Designing a minibinder against an Escherichia coli phage tail protein

The site on this phage tail protein poses a problem of mixed chemistry. Its helices and adjoining loops set hydrophobic side chains beside charged ones, so a binder must cover greasy surface without stranding charges away from water. All structures and binding changes here come from computational prediction, with nothing measured in the lab.

Target sequence: MTQLASLTAFIENNLPARARIPFTSDMDDITLVPFTKSLGHGQLCTQVRKYTAFLRWDAWPYRKLNPDLVFSLVEAWLADNGGDLRQRLAPDAPAVDVEVDDENEVAWLEISLPLVLSHDTG

Starting binder: PRVLRFKIGGRPFALIIDDDDAYLDDGESERKAFPIWSSNGKNLYIFDEETRILYRVPVSDLN

Co-folded model of the target and the binder:
């Protein structure tokens, strides 16, 4: 399970019913990090990928629902699941971007954070 | 309703869970809270919605 899949499931499983606003989760800005380790006899560790995870809500009802619920889930997930590799290669904190639709009293809400994935078979 | 009791720094707290609602009682006030159970089963995170403090409570400390 990728870090993104783990984070997405965590949010889906832990948001209360009143806050289950549809969202998408996407991997983007993928970078291949040269993390090569010779294992001898022609064997090498595979590359590590860095990417940005994007969690996006198209219509967050910002006057009715405090987005801190989602921010706290992301923070809790990072505390338990961030991992040493992410801390080394992609330590930046989550970022939040908001675009308000005043007419409908909703906002486009985006949380982005850097995550890591190893190509290693283990 | 379910009540979970624990201590932080020797100070007693109670988390009161009633259906989809939860409240954190610190002995002085009862504030709306959002409980978050860690996926590894070892921690309960409690987001205090009023103060915006996120508490981390090991599950082994809950009563």
């Amino acid at each position: 399970m990728t870090q993104l899949a783990s984070l997405t499931a965590f949010i889906e499983n832990n948001l209360p019913a009143r806050a289950r606003i549809p969202f998408t989760s996407d991997m983007d800005d993928i970078t291949l990090v040269p993390f090569t380790k010779s294992l001898g006899h022609g064997q090498l560790c595979t590359q590590v990928r860095k990417y940005t995870a994007f969690l996006r809500w198209d219509a967050w009802p910002y006057r009715k629902l405090n987005p801190d619920l989602v921010f706290s889930l992301v923070e809790a997930w990072l505390a338990d699941n961030g991992g040493d590799l992410r801390q080394r290669l992609a330590p930046d904190a989550p970022a939040v971007d908001v675009e308000v639709d005043d007419e409908n009293e909703v906002a486009w809400l985006e949380i982005s954070l850097p995550l890591v994935l190893s190509h290693d078979t283990g | 309703p379910r009540v979970l009791r624990f201590k932080i720094g020797g100070r007693p707290f109670a988390l009161i869970i009633d259906d989809d609602d939860a409240y954190l009682d610190d002995g002085e006030s009862e504030r709306k809270a959002f409980p978050i159970w860690s996926s590894n089963g070892k921690n309960l995170y409690i987001f205090d919605e009023e103060t915006r403090i996120l508490y981390r409570v090991p599950v082994s400390d809950l009563n």

Each mutant is made from, and compared with, the best design so far, called the template.

Mutant 1. With F34L, E49M, S60E and N63Q, predicted binding is weaker. In the template, binder F34 rests on target P16, L69 and L73, while binder E49 touches target L69 and forms a salt bridge with R18. The other two positions have no stable contacts. The mutant cannot be placed reliably, and no single swap can be blamed.

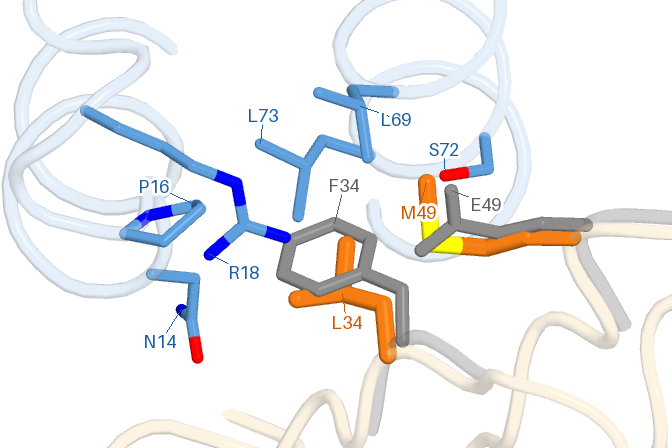
F34L and E49M near target P16, R18, L69 and L73, with old side chains gray, new ones orange and target residues blue. The close-ups each come from a single predicted structure, whose polar contacts are dashed; only those that persist from model to model count as bonds in the text.

Mutant 2. D21Q leaves predicted binding about the same. Neither side chain at this position in the binder's third strand holds a contact with the target, and the swap is not kept.

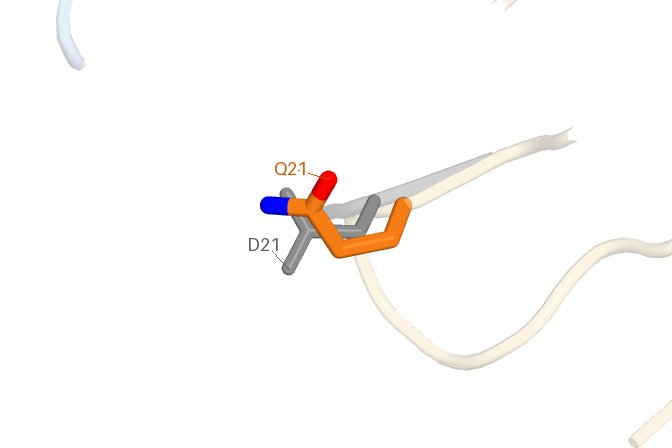
D21Q, with no target residue close enough to draw.

Mutant 3. After R11K, predicted binding is essentially unchanged. The swap preserves a positive charge in the second strand, where neither residue engages the target. The template stays.

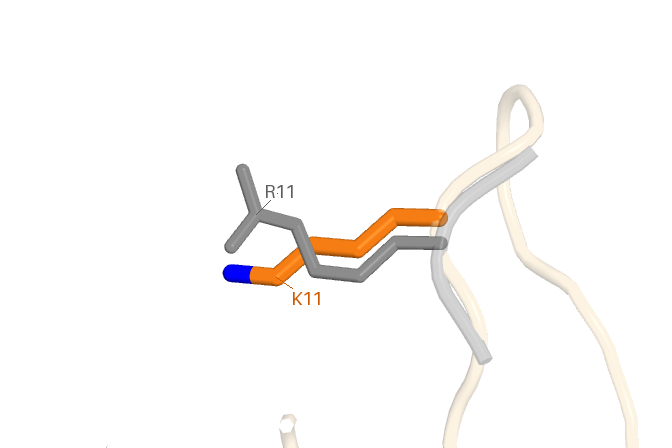
R11K, with no target residue within drawing range.

Mutant 4. E49F makes predicted binding much stronger. This binder loop position gives up its salt bridge with target R18 and lays a ring against N66, D68 and L69. Binder L54 also gains contact with target A76. The ring probably covers L69 better, and the swap removes a negative charge from beside the acidic D68. This mutant becomes the template.

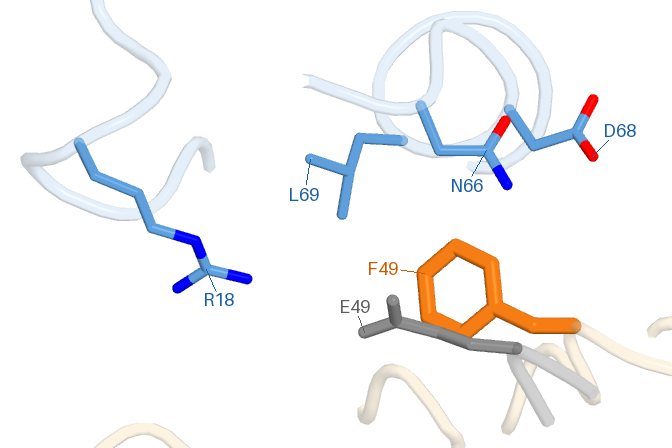
E49F with target R18, N66, D68 and L69.

Mutant 5. S38A, F47L, F49Y and R52E together give much weaker predicted binding, with no dependable placement. In the template, binder F47, F49 and R52 all meet target D68, and binder S38 grazes target D80. R52E turns a salt-bridge partner into a like charge, a plausible cause that cannot be separated from the other swaps.

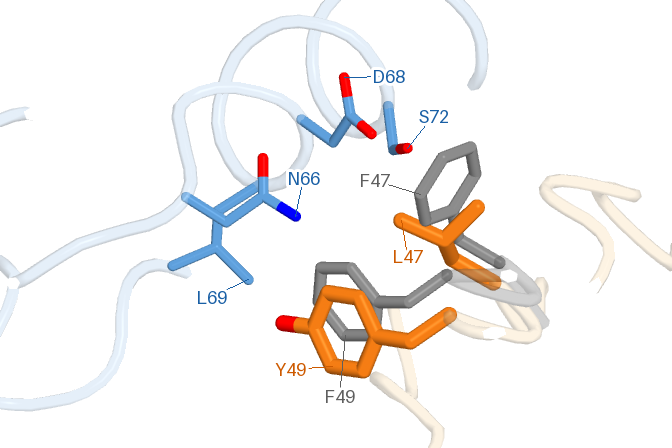
F49Y and F47L with target N66, D68, L69 and S72.

Mutant 6. For G9D, D21Q, F34L and N40D, predicted binding is stronger, and all four pass into the new template. Binder L34 keeps the phenylalanine's contacts with target P16, L69 and L73. Binder Q21 now lies against target R18, and neighboring D20 gains hydrogen bonds to R18 involving the backbone of each. Binder K32 no longer sits near that arginine's like charge, binder I36 reaches target N14, and binder F49 leaves target N66. The new D9 and D40 make no lasting contacts. A better fit around R18 may explain the gain, but no swap earns the credit alone, and D21Q by itself was neutral on the earlier template.

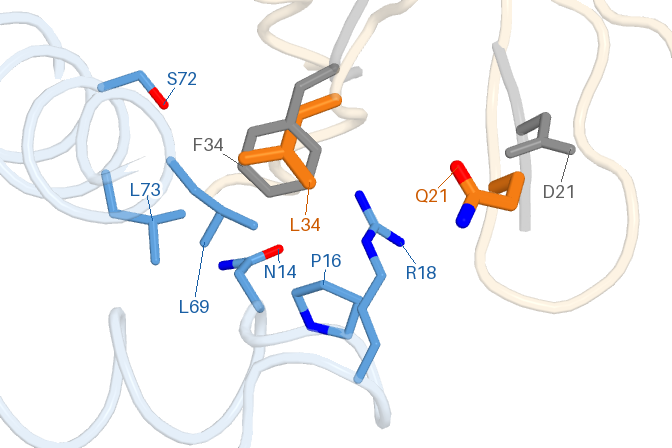
F34L and D21Q with target P16, R18, L69 and L73.

Mutant 7. Predicted binding with L34Q, W37Y, S39R and F47I is much weaker, and the complex is uncertain. Glutamine puts a polar amide where binder L34 covered hydrophobic surface, and isoleucine replaces the ring that lay on target D68 and S72. Either could be costly. The other swaps alter binder W37, whose backbone hydrogen-bonds to target N14, and S39, which brushes target F10 and D80.

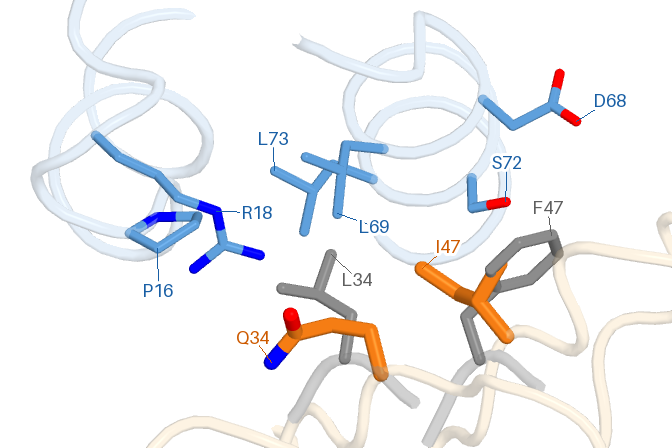
L34Q and F47I with target P16, D68, L69, S72 and L73.

Mutant 8. Q21D, L34F, D40N and F49E make predicted binding much weaker. Binder F34 retains the leucine's partners and N40 skims target D80, but E49 only brushes target R18 and L69. Binder D20 and D21 lose hold of R18, and binder I36 loses target N14. The mutant is the starting design plus G9D, so that swap alone appears to offer little.

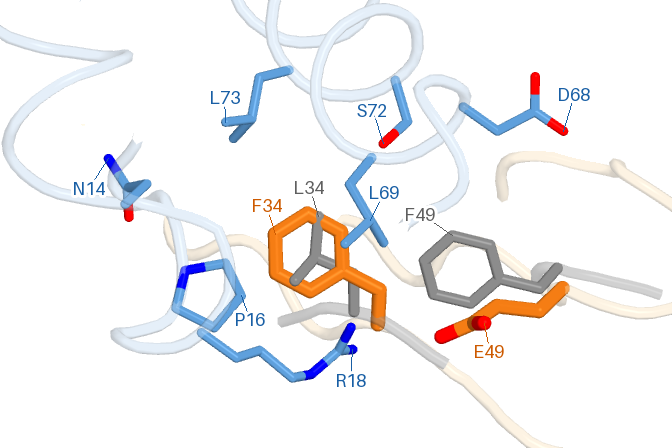
L34F and F49E with target P16, R18, D68, L69 and L73.

Mutant 9. Combining E28R, E30R, L34F and F49L leaves predicted binding much weaker. Neither new arginine settles on the target, and binder F34 meets the same residues as before. Binder L49 makes only glancing contact with target N66, D68 and L69, suggesting that leucine cannot supply the ring's broad face. Binder Q21 and I36 also lose target R18 and N14 respectively, and D20 loses its bond to the R18 backbone, so the cost may be shared.

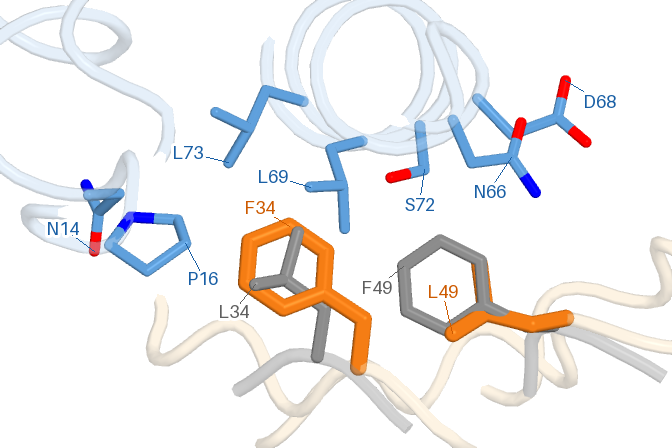
L34F and F49L with target P16, N66, D68, L69 and L73.

Mutant 10. With S38G alone, predicted binding is much weaker and no reliable binding position emerges. Binder S38 only grazes target F10 and D80, so its contacts do not explain the loss. Glycine may make this loop too flexible.

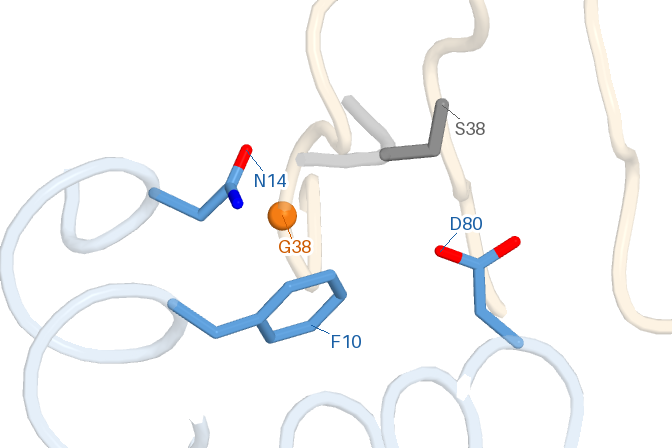
S38G laid onto the template's pose, with target F10, N14 and D80.

Mutant 11. I36A gives weaker predicted binding. Binder I36, in the fourth strand, spans target F10, N14, S72, L73 and A76, whereas alanine keeps only F10 and N14. Binder F47 also loses target D68, and a new salt bridge from binder D20 to target R18 does not compensate. The isoleucine appears to fit the space between these helical residues.

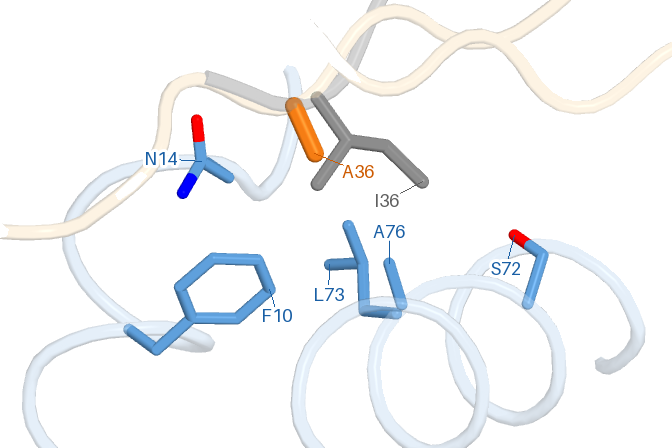
I36A with target F10, N14, S72, L73 and A76.

Mutant 12. Under D9G, Q21D, L34H and F49E, predicted binding is much weaker, with no trustworthy arrangement of the chains. Binder positions 34 and 49, which both cover target L69, become more polar, and the glutamine that lay against target R18 is gone. Position 9 had no stable contact. Poorer hydrophobic cover is a likely cause, though no swap is isolated.

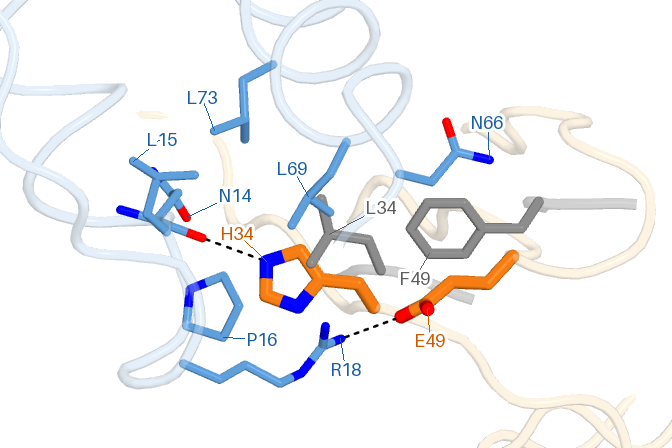
L34H and F49E with target P16, R18, L69 and L73.

Mutant 13. D20P makes predicted binding much weaker, and the model cannot place the binder with confidence. Binder D20 had hydrogen-bonded to target R18. Proline lacks both the carboxylate and a backbone NH, and it restricts the loop's shape, any of which could disrupt that pairing.

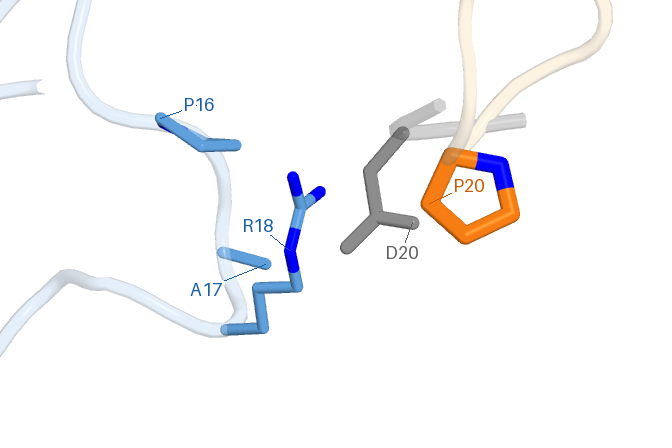
D20P with target P16, A17 and R18.

Mutant 14. For I36V, predicted binding is much weaker and the binder's position is unresolved. Valine is just one carbon short of the isoleucine that reached target F10, L73 and A76. Both smaller residues tried here lose ground, which suggests a close fit, but the contacts do not explain why valine fares worse than alanine.

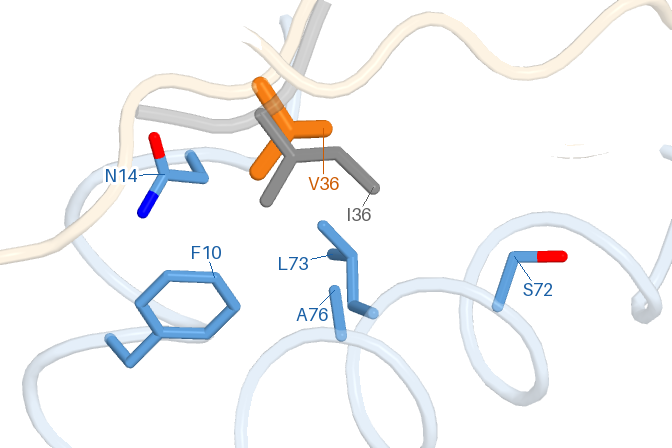
I36V with target F10, N14, S72, L73 and A76.

Mutant 15. Y45H leads to much weaker predicted binding. Binder Y45, in the fifth strand, covers target A76 and A79 and hydrogen-bonds to D80. Histidine keeps A76 and the hydrogen bond but loses A79. Binder R56 gains a salt bridge with target D80, while binder D20 and Q21 lose target R18. The hydrogen bond is evidently not enough, and the larger ring may help seat the whole binder.

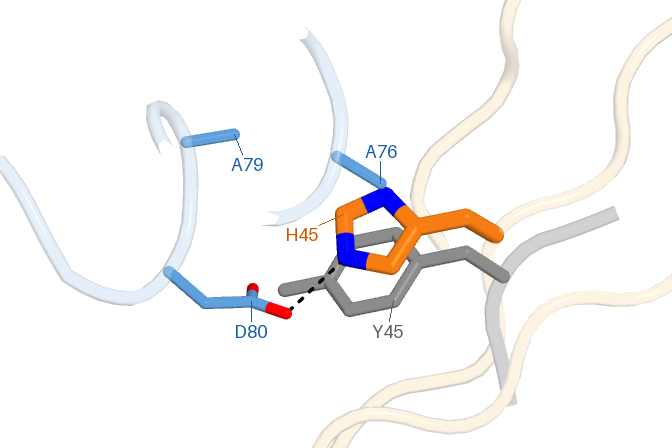
Y45H with target A76, A79 and D80.

Mutant 16. With Y45L, predicted binding is much weaker, and no convincing complex forms in the model. Leucine is hydrophobic but has neither a flat ring for target A76 and A79 nor a hydroxyl for D80. Taken with histidine, this suggests that tyrosine's size and polar tip both matter.

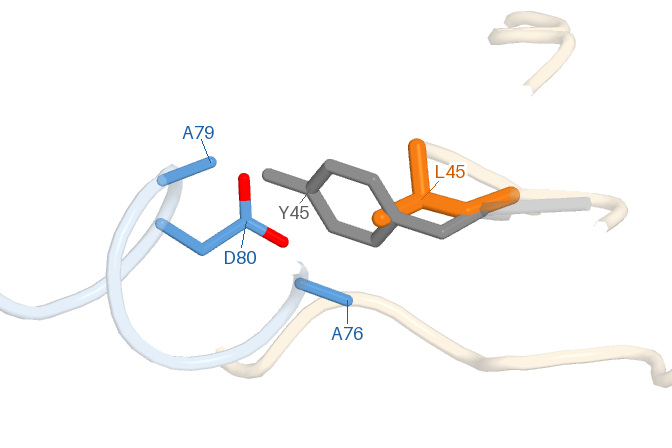
Y45L with target A76, A79 and D80.

The best design overall is mutant 6, carrying G9D, D21Q, F34L, N40D and E49F. Its interface is modelled with confidence, and its predicted binding is much stronger than that of the starting binder.

Final binder: PRVLRFKIDGRPFALIIDDDQAYLDDGESERKALPIWSSDGKNLYIFDFETRILYRVPVSDLN

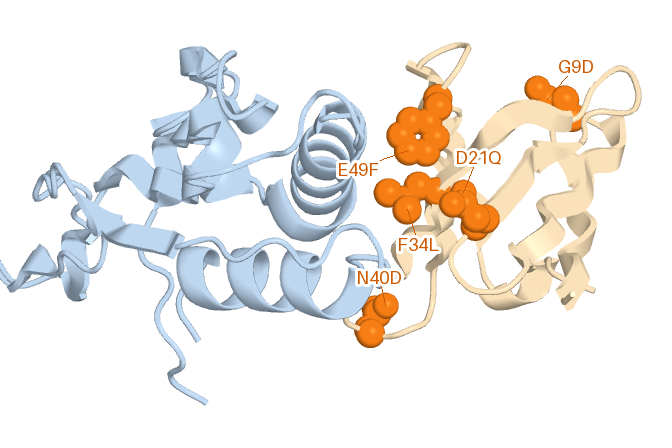
The final complex, with the target pale blue, the binder pale orange and side chains that differ from the start as orange spheres.

The predictions favor hydrophobic cover across the target's helices, with polar partners at the edges. The clearest gain comes from phenylalanine at binder position 49, over target D68 and L69, in place of a salt-bridging glutamate. Binder position 36 favors isoleucine against target F10, L73 and A76, and position 45 favors tyrosine over target A76, A79 and D80. Binder D20 and Q21 engage target R18, although the glutamine's own contribution is unproven. Leucine at position 34 against target P16, L69 and L73, along with F47 and R52 at target D68, is worth retaining, though these were only changed in combinations.

The predictions argue against shrinking binder I36 or Y45, placing proline at 20 or glycine at 38, and returning an acid to 49. With less certainty, they also disfavor polar side chains at 34 and a negative charge at 52.